# Residue Swaps in a Nanobody Interface with Ycf54

The target is Ycf54 from Phaeophyceae, the brown algae; the sequence shown may be one domain of it.

Target, Ycf54, numbered sequentially: MKIKKSVTTTYYFILASDKFLLKDEPLEEVLRERVQHYQRVEKSIDFWLVQSPQFYTSDEFSYLRINLPNISECTAIISTEKSFITWLKLRFNNVAVGHFLAPTNEIPNPLGSY

Starting nanobody, also numbered sequentially: DVQLVESGGGLVQPGGSLRLSCAASESIFRFGGMAWYRQGPGEQRELVAVIWSKGQTTYADSVKGRFTISRDNAKNMVYLLMSNLRPEDTAVYYCNRLASPPWGQGTQVTVSS

Modelled complex:
């Protein structure tokens, strides 16, 4: 039985406005330090910065859009490593946090952007 | 659409140099680090270098001192200057932001006598 075509994986995220994540907070510094750590331990990148993330338009996240109504001006950090996302939430605190399964009919591309 | 076009690869002798170029759409270029990756025959794609919006760079240990990543924000270009090339640098080289799909076609670099 082959499963390589439709393997569904849990993705974890933080999400906030572009202004908060990309201008007000030192996100790039945090990501730079994590990349440097991954290089030292020879670990493959398992996190991604996604502008205007497609998953955010899914109905399951309509509750988040109440607080962040400007969908086209949101940015997510997505990872398959839950602990990293948990740490980011603690560090930034004022971000939405969640997870989703993908690929699915509702979210066919976990890293898609508009 | 997100568009990434890698170029500048080719066949070069050991000790030679090449300069790779990456043309990226402005939407990719606007945020965060841009990176070069490479994938050798039968290997996983690995991170080679990152350049961040403020110009800071991070390099894999295997290329430090030999490769230089740079960016031209006005032209939405990222470059990888490769010097003192070795046979183990043979790979398809890709540019992207922090491993986000989609990937471009890449550009082949072959180091062989």
């Amino acid at each position: 039985m082959k499963i390589k075509k439709s393997v569904t994986t849990t993705y974890y995220f933080i999400l906030a406005s572009d202004k908060f994540l990309l201008k007000d907070e030192p996100l790039e510094e945090v990501l730079r330090e994590r990349v440097q750590h991954y290089q030292r331990v020879e670990k493959s990148i398992d996190f991604w910065l996604v502008q205007s993330p497609q998953f955010y338009t899914s109905d399951e996240f309509s509750y988040l859009r109440i607080n962040l109504p400007n969908i086209s001006e949101c940015t997510a950090i997505i990872s398959t490593e839950k602990s990293f996302i948990t740490w980011l939430k603690l560090r930034f605190n004022n971000v939405a946090v969640g997870h989703f399964l993908a690929p699915t009919n509702e979210i066919p591309n976990p890293l898609g952007s508009y | 659409d997100v568009q990434l076009v890698e170029s500048g690869g080719g066949l070069v002798q050991p000790g030679g140099s090449l300069r790779l170029s990456c043309a990226a759409s402005e939407s990719i270029f606007r945020f965060g680090g841009m990176a070069w990756y490479r994938q050798g025959p039968g290997e996983q794609r690995e991170l080679v270098a990152v350049i961040w919006s403020k110009g800071q760079t991070t390099y894999a240990d295997s290329v430090k001192g030999r490769f230089t990543i740079s960016r031209d924000n006005a032209k939405n270009m990222v470059y990888l200057l490769m010097s003192n090339l070795r046979p183990e640098d043979t790979a398809v080289y890709y540019c992207n932001r922090l491993a986000s799909p989609p990937w471009g076609q890449g550009t082949q670099v072959t180091v062989s006598s």

All structures and all changes in binding described here are computed predictions; none has been measured.

## The CDR2 edge and the start of CDR3

The first variant carries three swaps in the binder: T58→N in CDR2, and R97→G and L98→I in CDR3. In the starting design, which is the first baseline, T58 packs against the target's Q36, R97 only grazes L49 and Q51, and L98 rests on L31. Together the swaps are computed to be neutral, so the baseline stays. N58 makes only light contact with the target's R32, Q36 and Q39, G97 has no steady partner, and I98 moves to a glancing touch on F47. The original side chains probably contribute little here, since weakening their contacts costs nothing visible.

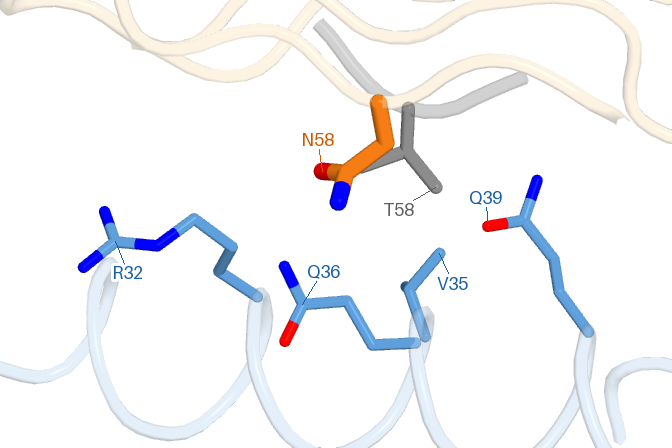
Close-up of T58→N, with the old side chain in gray, the new one in orange and the target's R32, V35, Q36 and Q39 in blue. Here and below, any dashes link polar atoms that lie close in one sampled model; the text goes by what most predictions agree on, which may be fewer bonds.

The next variant pairs G33→A in CDR1 with L98→I. In the baseline, G33 lightly touches the target's E28, and L98 sits on L31. This pair, too, is computed to be neutral, and neither swap is kept. A33 gains a backbone H-bond to the target's E28, while I98 loses its steady contact. A small gain and a small loss may cancel, though the pairing cannot show it.

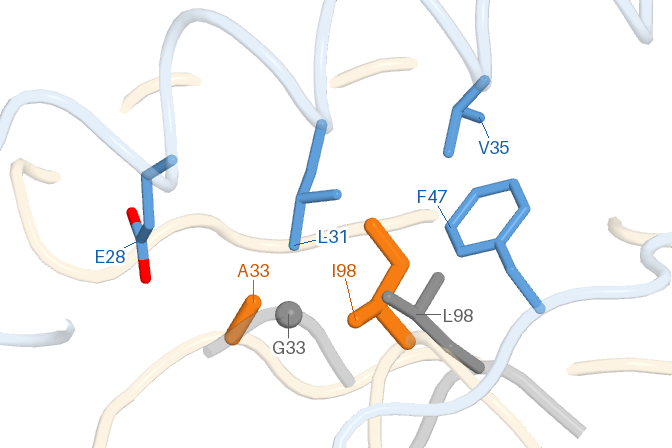
Close-up of L98→I and G33→A, with the target's E28, L31, V35 and F47.

Three swaps follow: W52→M in CDR2, with R97→E and A99→F in CDR3. W52 lies across the target's E28, L31, R32 and V35. R97 grazes L49 and Q51, and A99 packs against I45 while its backbone H-bonds to W48. The variant is computed to be unfavorable, and the baseline is unchanged. The model gives no reliable placement for the new side chains, so there are no new contacts to read. One possibility is that methionine replaces the broad aromatic face of W52 poorly, but the other two swaps could be equally responsible.

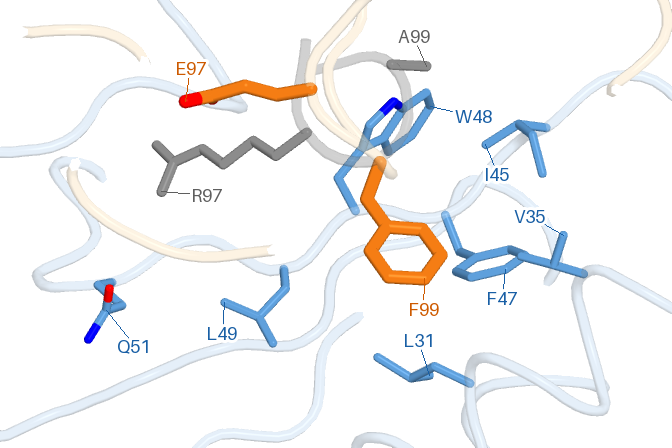
Close-up of A99→F and R97→E, with the target's L31, V35, I45, F47, W48, L49 and Q51.

## CDR1 and the far end of CDR3

This variant combines F31→W and G33→A in CDR1 with P101→V in CDR3. F31 packs against the target's L22 and Q51, G33 brushes E28, and P101 touches L111. The combination is computed to be strongly favorable, and all three swaps carry forward into a new baseline. W31 now covers the target's L22 and L49, the backbone of A33 H-bonds to E28, and V101 keeps the contact with L111. The unchanged A99 also gains packing on the target's F47 and a backbone-to-backbone H-bond with L49. Tryptophan's larger aromatic surface is a plausible contributor, but nothing separates it from its two companions.

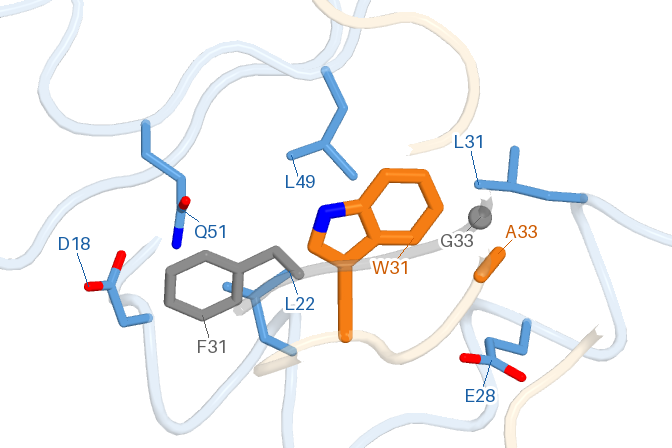
Close-up of F31→W and G33→A, with the target's D18, L22, E28, L31, L49 and Q51.

Two swaps come next: S53→H in CDR2 and A99→W in CDR3. S53 H-bonds to the target's E28 through both its backbone and its side chain, while A99 packs against F47 and W48 and shares a backbone H-bond with L49. The pair is computed to be favorable and becomes the baseline. H53 retains only the backbone H-bond to E28. W99 reaches the target's L31, V35, Y38, I45 and F47 and keeps the link to L49. The whole pose shifts, and W31 trades L49 for D18 and K19. The wide aromatic surface of W99 probably helps in this pose, though H53 may share the effect.

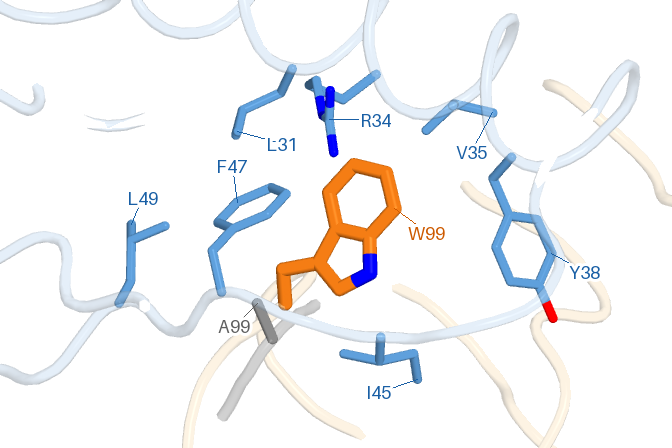
Close-up of A99→W, with the target's L31, R34, V35, Y38, I45, F47 and L49.

## Position 99 and its neighbors

T58→E and W99→V are tested together. T58 makes light contact with the target's V35 and Q39; W99 makes the broad contacts just described. This variant is computed to be strongly unfavorable, and neither swap is retained. E58 packs against the target's R32, an apparently sensible pairing of opposite charges. V99 still touches L31, I45 and F47 but no longer reaches V35 or Y38. The smaller side chain may leave part of this pose uncovered, although E58 cannot be cleared of blame.

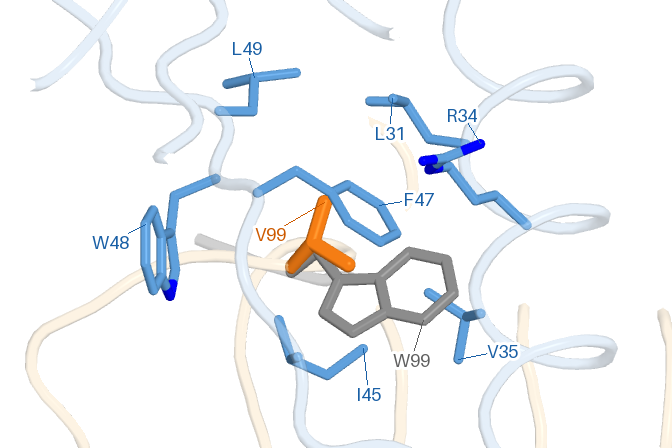
Close-up of W99→V, with the target's L31, R34, V35, I45, F47, W48 and L49.

W31→I and W99→A remove both tryptophans at once. Before the swaps, W31 packs on the target's D18, K19, L22 and K23, and W99 covers L31, V35, Y38, I45 and F47. The double swap is computed to be strongly unfavorable, leaving the baseline as it was. Neither new side chain is placed with confidence. The likely cost is the lost aromatic surface, but the variant does not say which tryptophan matters more.

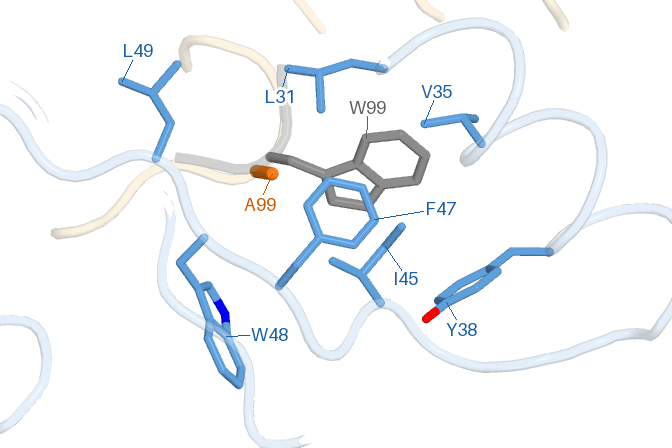
Close-up of W99→A, with the target's L31, V35, Y38, I45, F47, W48 and L49.

W99→A returns, this time beside T58→N. The old T58 only grazes the target's V35 and Q39, whereas W99 has its wide contact patch and its backbone H-bond with L49. Again the result is computed to be strongly unfavorable, and the baseline holds. N58 lightly touches R32, Q36 and Q39. A99 keeps only F47 and loses the H-bond with L49, while elsewhere W31 comes off K19. Alanine is probably too small to fill the space tryptophan occupied in this pose.

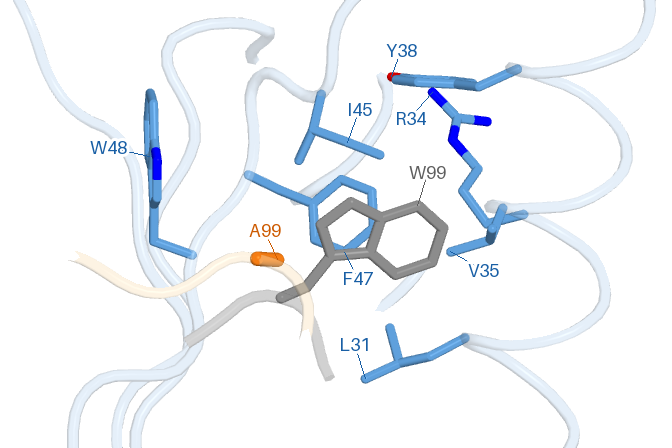
Close-up of W99→A, with the target's L31, R34, V35, Y38, I45, F47 and W48.

W99→A appears once more, now with W52→N in CDR2. W52 packs against the target's E28, L31, R32 and V35, and W99 has the same contacts as before. This time the variant is computed to be favorable, and both swaps enter the baseline. N52 merely brushes E28, and A99 packs on L31 while keeping its backbone H-bond with L49. The pose shifts, bringing the binder's A33 and V50 onto the target's E28. The contacts do not fully explain a gain that follows the loss of two large side chains; the new pose may simply have less need of them.

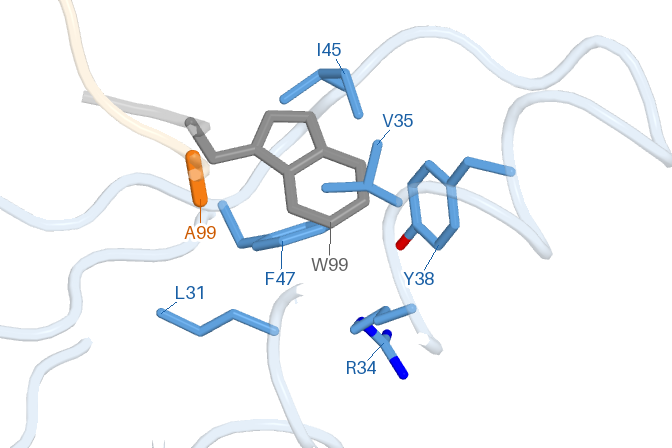
Close-up of W99→A, with the target's L31, R34, V35, Y38, I45 and F47.

The following variant joins I28→N in CDR1 to A99→T. I28 touches the target's Q51 only lightly, and A99 packs on L31 with its backbone bonded to L49. The pair is computed to be unfavorable and is not kept. N28 does form an H-bond to the target's D18, and T99 moves its packing to F47 while holding the L49 link. However, the binder's R30 loses its salt bridge with D18. Losing that pairing of opposite charges may outweigh the new H-bond.

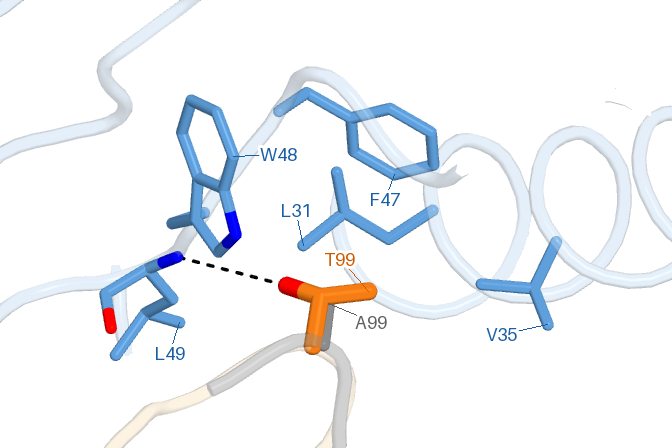
Close-up of A99→T, with the target's L31, V35, F47, W48 and L49.

## W31, L98 and V101

L98→W and V101→W put two tryptophans into CDR3. In this baseline, L98 packs on the target's E28, L31 and R32, and V101 on W48 and L111. The swaps are computed to be strongly unfavorable, and the baseline stands. No dependable position emerges for either new side chain. Tryptophan is much bulkier than leucine or valine, so crowding is a reasonable suspicion.

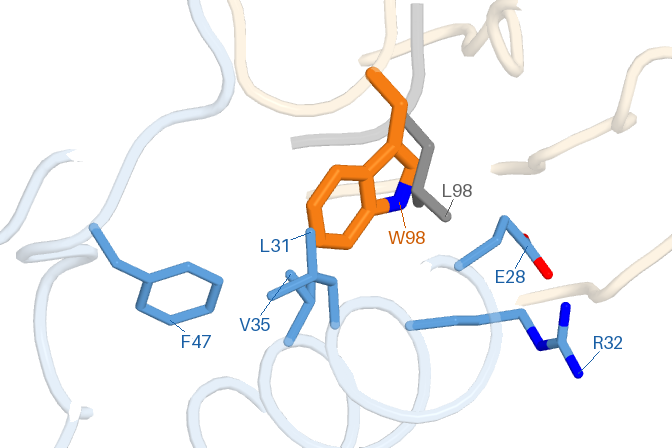
Close-up of L98→W, with the target's E28, L31, R32, V35 and F47.

W31→L is paired with T58→I. W31 spans the target's D18, K19, L22 and K23, and T58 packs against R32. This variant is computed to be strongly unfavorable, so both original residues remain. L31 keeps only L22, while I58 still packs on R32. The contact loss is therefore at position 31, where leucine lacks tryptophan's broad aromatic surface, though an effect from I58 is not excluded.

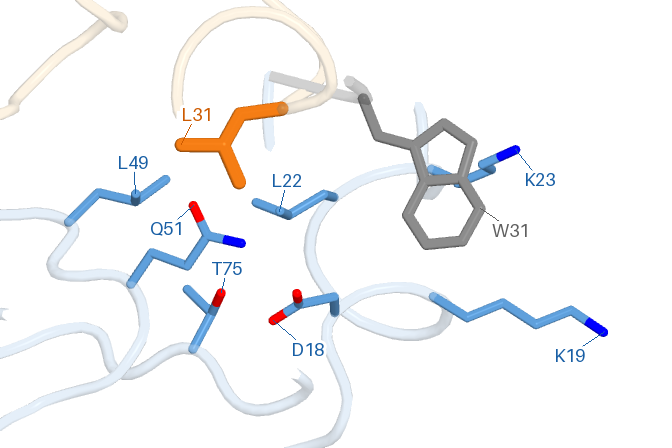
Close-up of W31→L, with the target's D18, K19, L22, K23, L49, Q51 and T75.

W31→E comes with L98→Y. The old W31 lies over D18, K19, L22 and K23 of the target, and L98 over E28, L31 and R32. Their joint replacement is computed to be strongly unfavorable, with no change to the baseline. Neither new side chain has a trustworthy placement. Glutamate has no aromatic surface to offer the target's L22, which may explain part of the loss; the share due to Y98 is unknown.

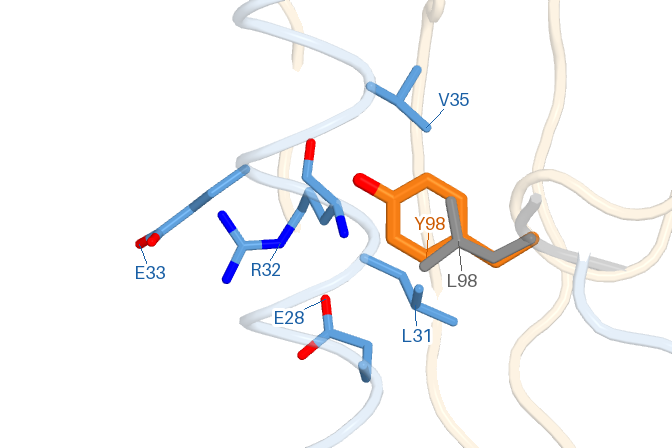
Close-up of L98→Y, the variant laid onto the earlier design's pose, with the target's E28, L31, R32, E33 and V35.

The next pair is L98→E and V101→L. L98 has its contacts with the target's E28, L31 and R32, and V101 packs against W48 and L111. Here too the outcome is computed to be strongly unfavorable, and the baseline is untouched. The model cannot place either replacement reliably. Exchanging a greasy side chain for a charged one beside the target's L31 is a likely problem, but the variant does not isolate it from V101→L.

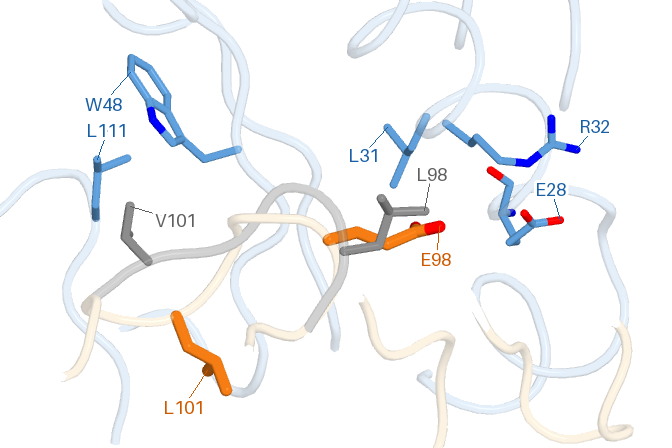
Close-up of L98→E and V101→L, the variant laid onto the earlier design's pose, with the target's E28, L31, R32, W48 and L111.

## CDR2 and the tip of CDR3

N52→Y is combined with S100→G. N52 grazes the target's E28, and the side chain of S100 H-bonds to the backbone of L49. The combination is computed to be strongly unfavorable, and neither swap is adopted. Y52 gains packing on the target's E28 and R32, but G100 only skims L49, and the pose shifts. Glycine has no side chain with which to make the lost H-bond, a probable cost that the extra tyrosine contact does not repay.

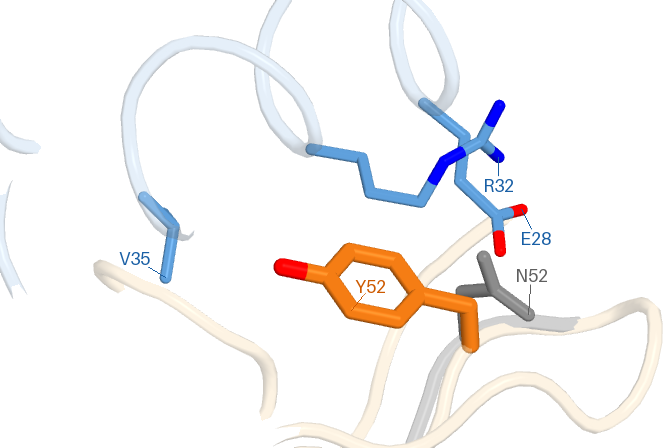
Close-up of N52→Y, the old binder laid onto the new pose, with the target's E28, R32 and V35.

T58→M and S100→D follow. T58 packs on the target's R32, and S100 H-bonds through its side chain to the backbone of L49. This variant is computed to be strongly unfavorable, and the baseline persists. With both new side chains uncertain in position, the contacts offer no explanation. Aspartate's negative charge may suit the place of a small, neutral serine poorly.

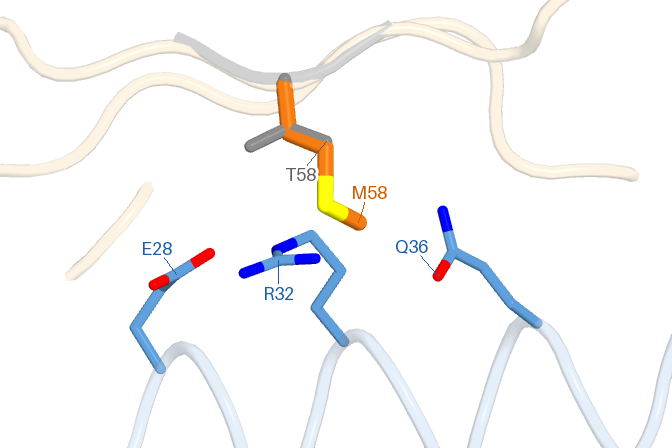
Close-up of T58→M, the variant laid onto the earlier design's pose, with the target's E28, R32 and Q36.

Another variant makes three swaps: A33→K in CDR1, with R97→Y and V101→I in CDR3. A33 packs against the target's E28; R97 packs on L49 and H-bonds to Q51; V101 touches W48 and L111. The set is computed to be strongly unfavorable, and none of it is kept. No new side chain is confidently placed. Lysine is far larger than alanine and may not fit at position 33, but the three effects cannot be separated.

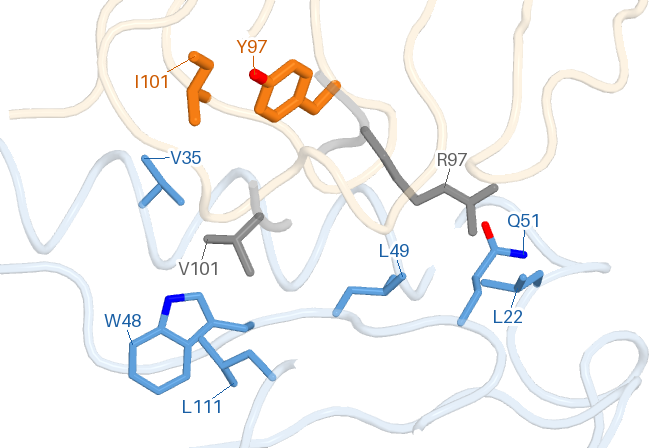
Close-up of R97→Y and V101→I, with the target's L22, V35, W48, L49, Q51 and L111.

The best design overall is thus the baseline set by W52→N with W99→A. It differs from the start by F31→W, G33→A, W52→N, S53→H and P101→V, and is computed to be strongly favorable relative to it.

Final nanobody: DVQLVESGGGLVQPGGSLRLSCAASESIFRWGAMAWYRQGPGEQRELVAVINHKGQTTYADSVKGRFTISRDNAKNMVYLLMSNLRPEDTAVYYCNRLASVPWGQGTQVTVSS

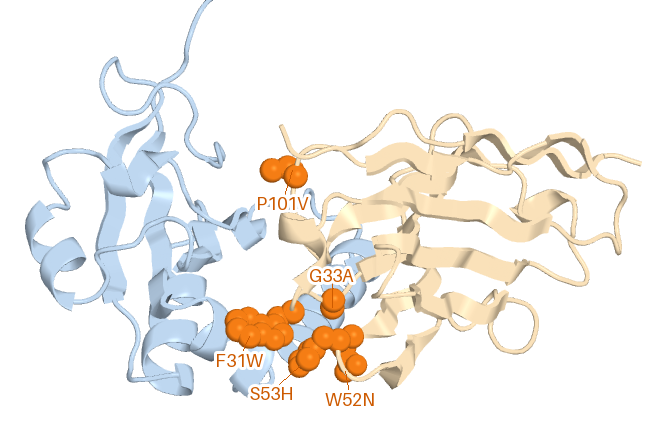
The whole final complex, with the target in pale blue, the binder in pale orange and the side chains that differ from the start as orange spheres.

## What Ycf54 favors in a binder

The predictions favor a large aromatic side chain at position 31 in CDR1, over the target's D18, K19, L22 and K23. Tryptophan is part of the largest gain, and isoleucine, leucine and glutamate all appear in strongly unfavorable variants, though always with a partner swap. Nearby, R30 is worth keeping for its salt bridge with D18, and position 33 seems to want something small beside E28.

In CDR3, L98 suits the patch formed by E28, L31 and R32. Isoleucine there is tolerated in the starting pose, while tryptophan, tyrosine and glutamate all come with large losses. S100 is best left as serine, whose side chain H-bonds to the backbone of L49. Valine at 101 packs on W48 and L111, and no larger replacement tried there is favorable. R97 matters less clearly: glycine is tolerated early on, but in the final pose arginine H-bonds to Q51.

Positions 52 and 99 depend on the pose. Tryptophan at 99 is favored in one baseline and alanine in the next, once N52 is present, so these two are best chosen together. At position 58, no replacement improves the prediction, and threonine remains a sound choice against R32. H53 belongs to a favorable pair, but its own share is unresolved.

What to avoid, on these predictions, is charge or extra bulk at 98, bulk at 101, and loss of the aromatic ring at 31. Because every variant combines swaps, these remain tendencies, and single swaps would be the way to test them.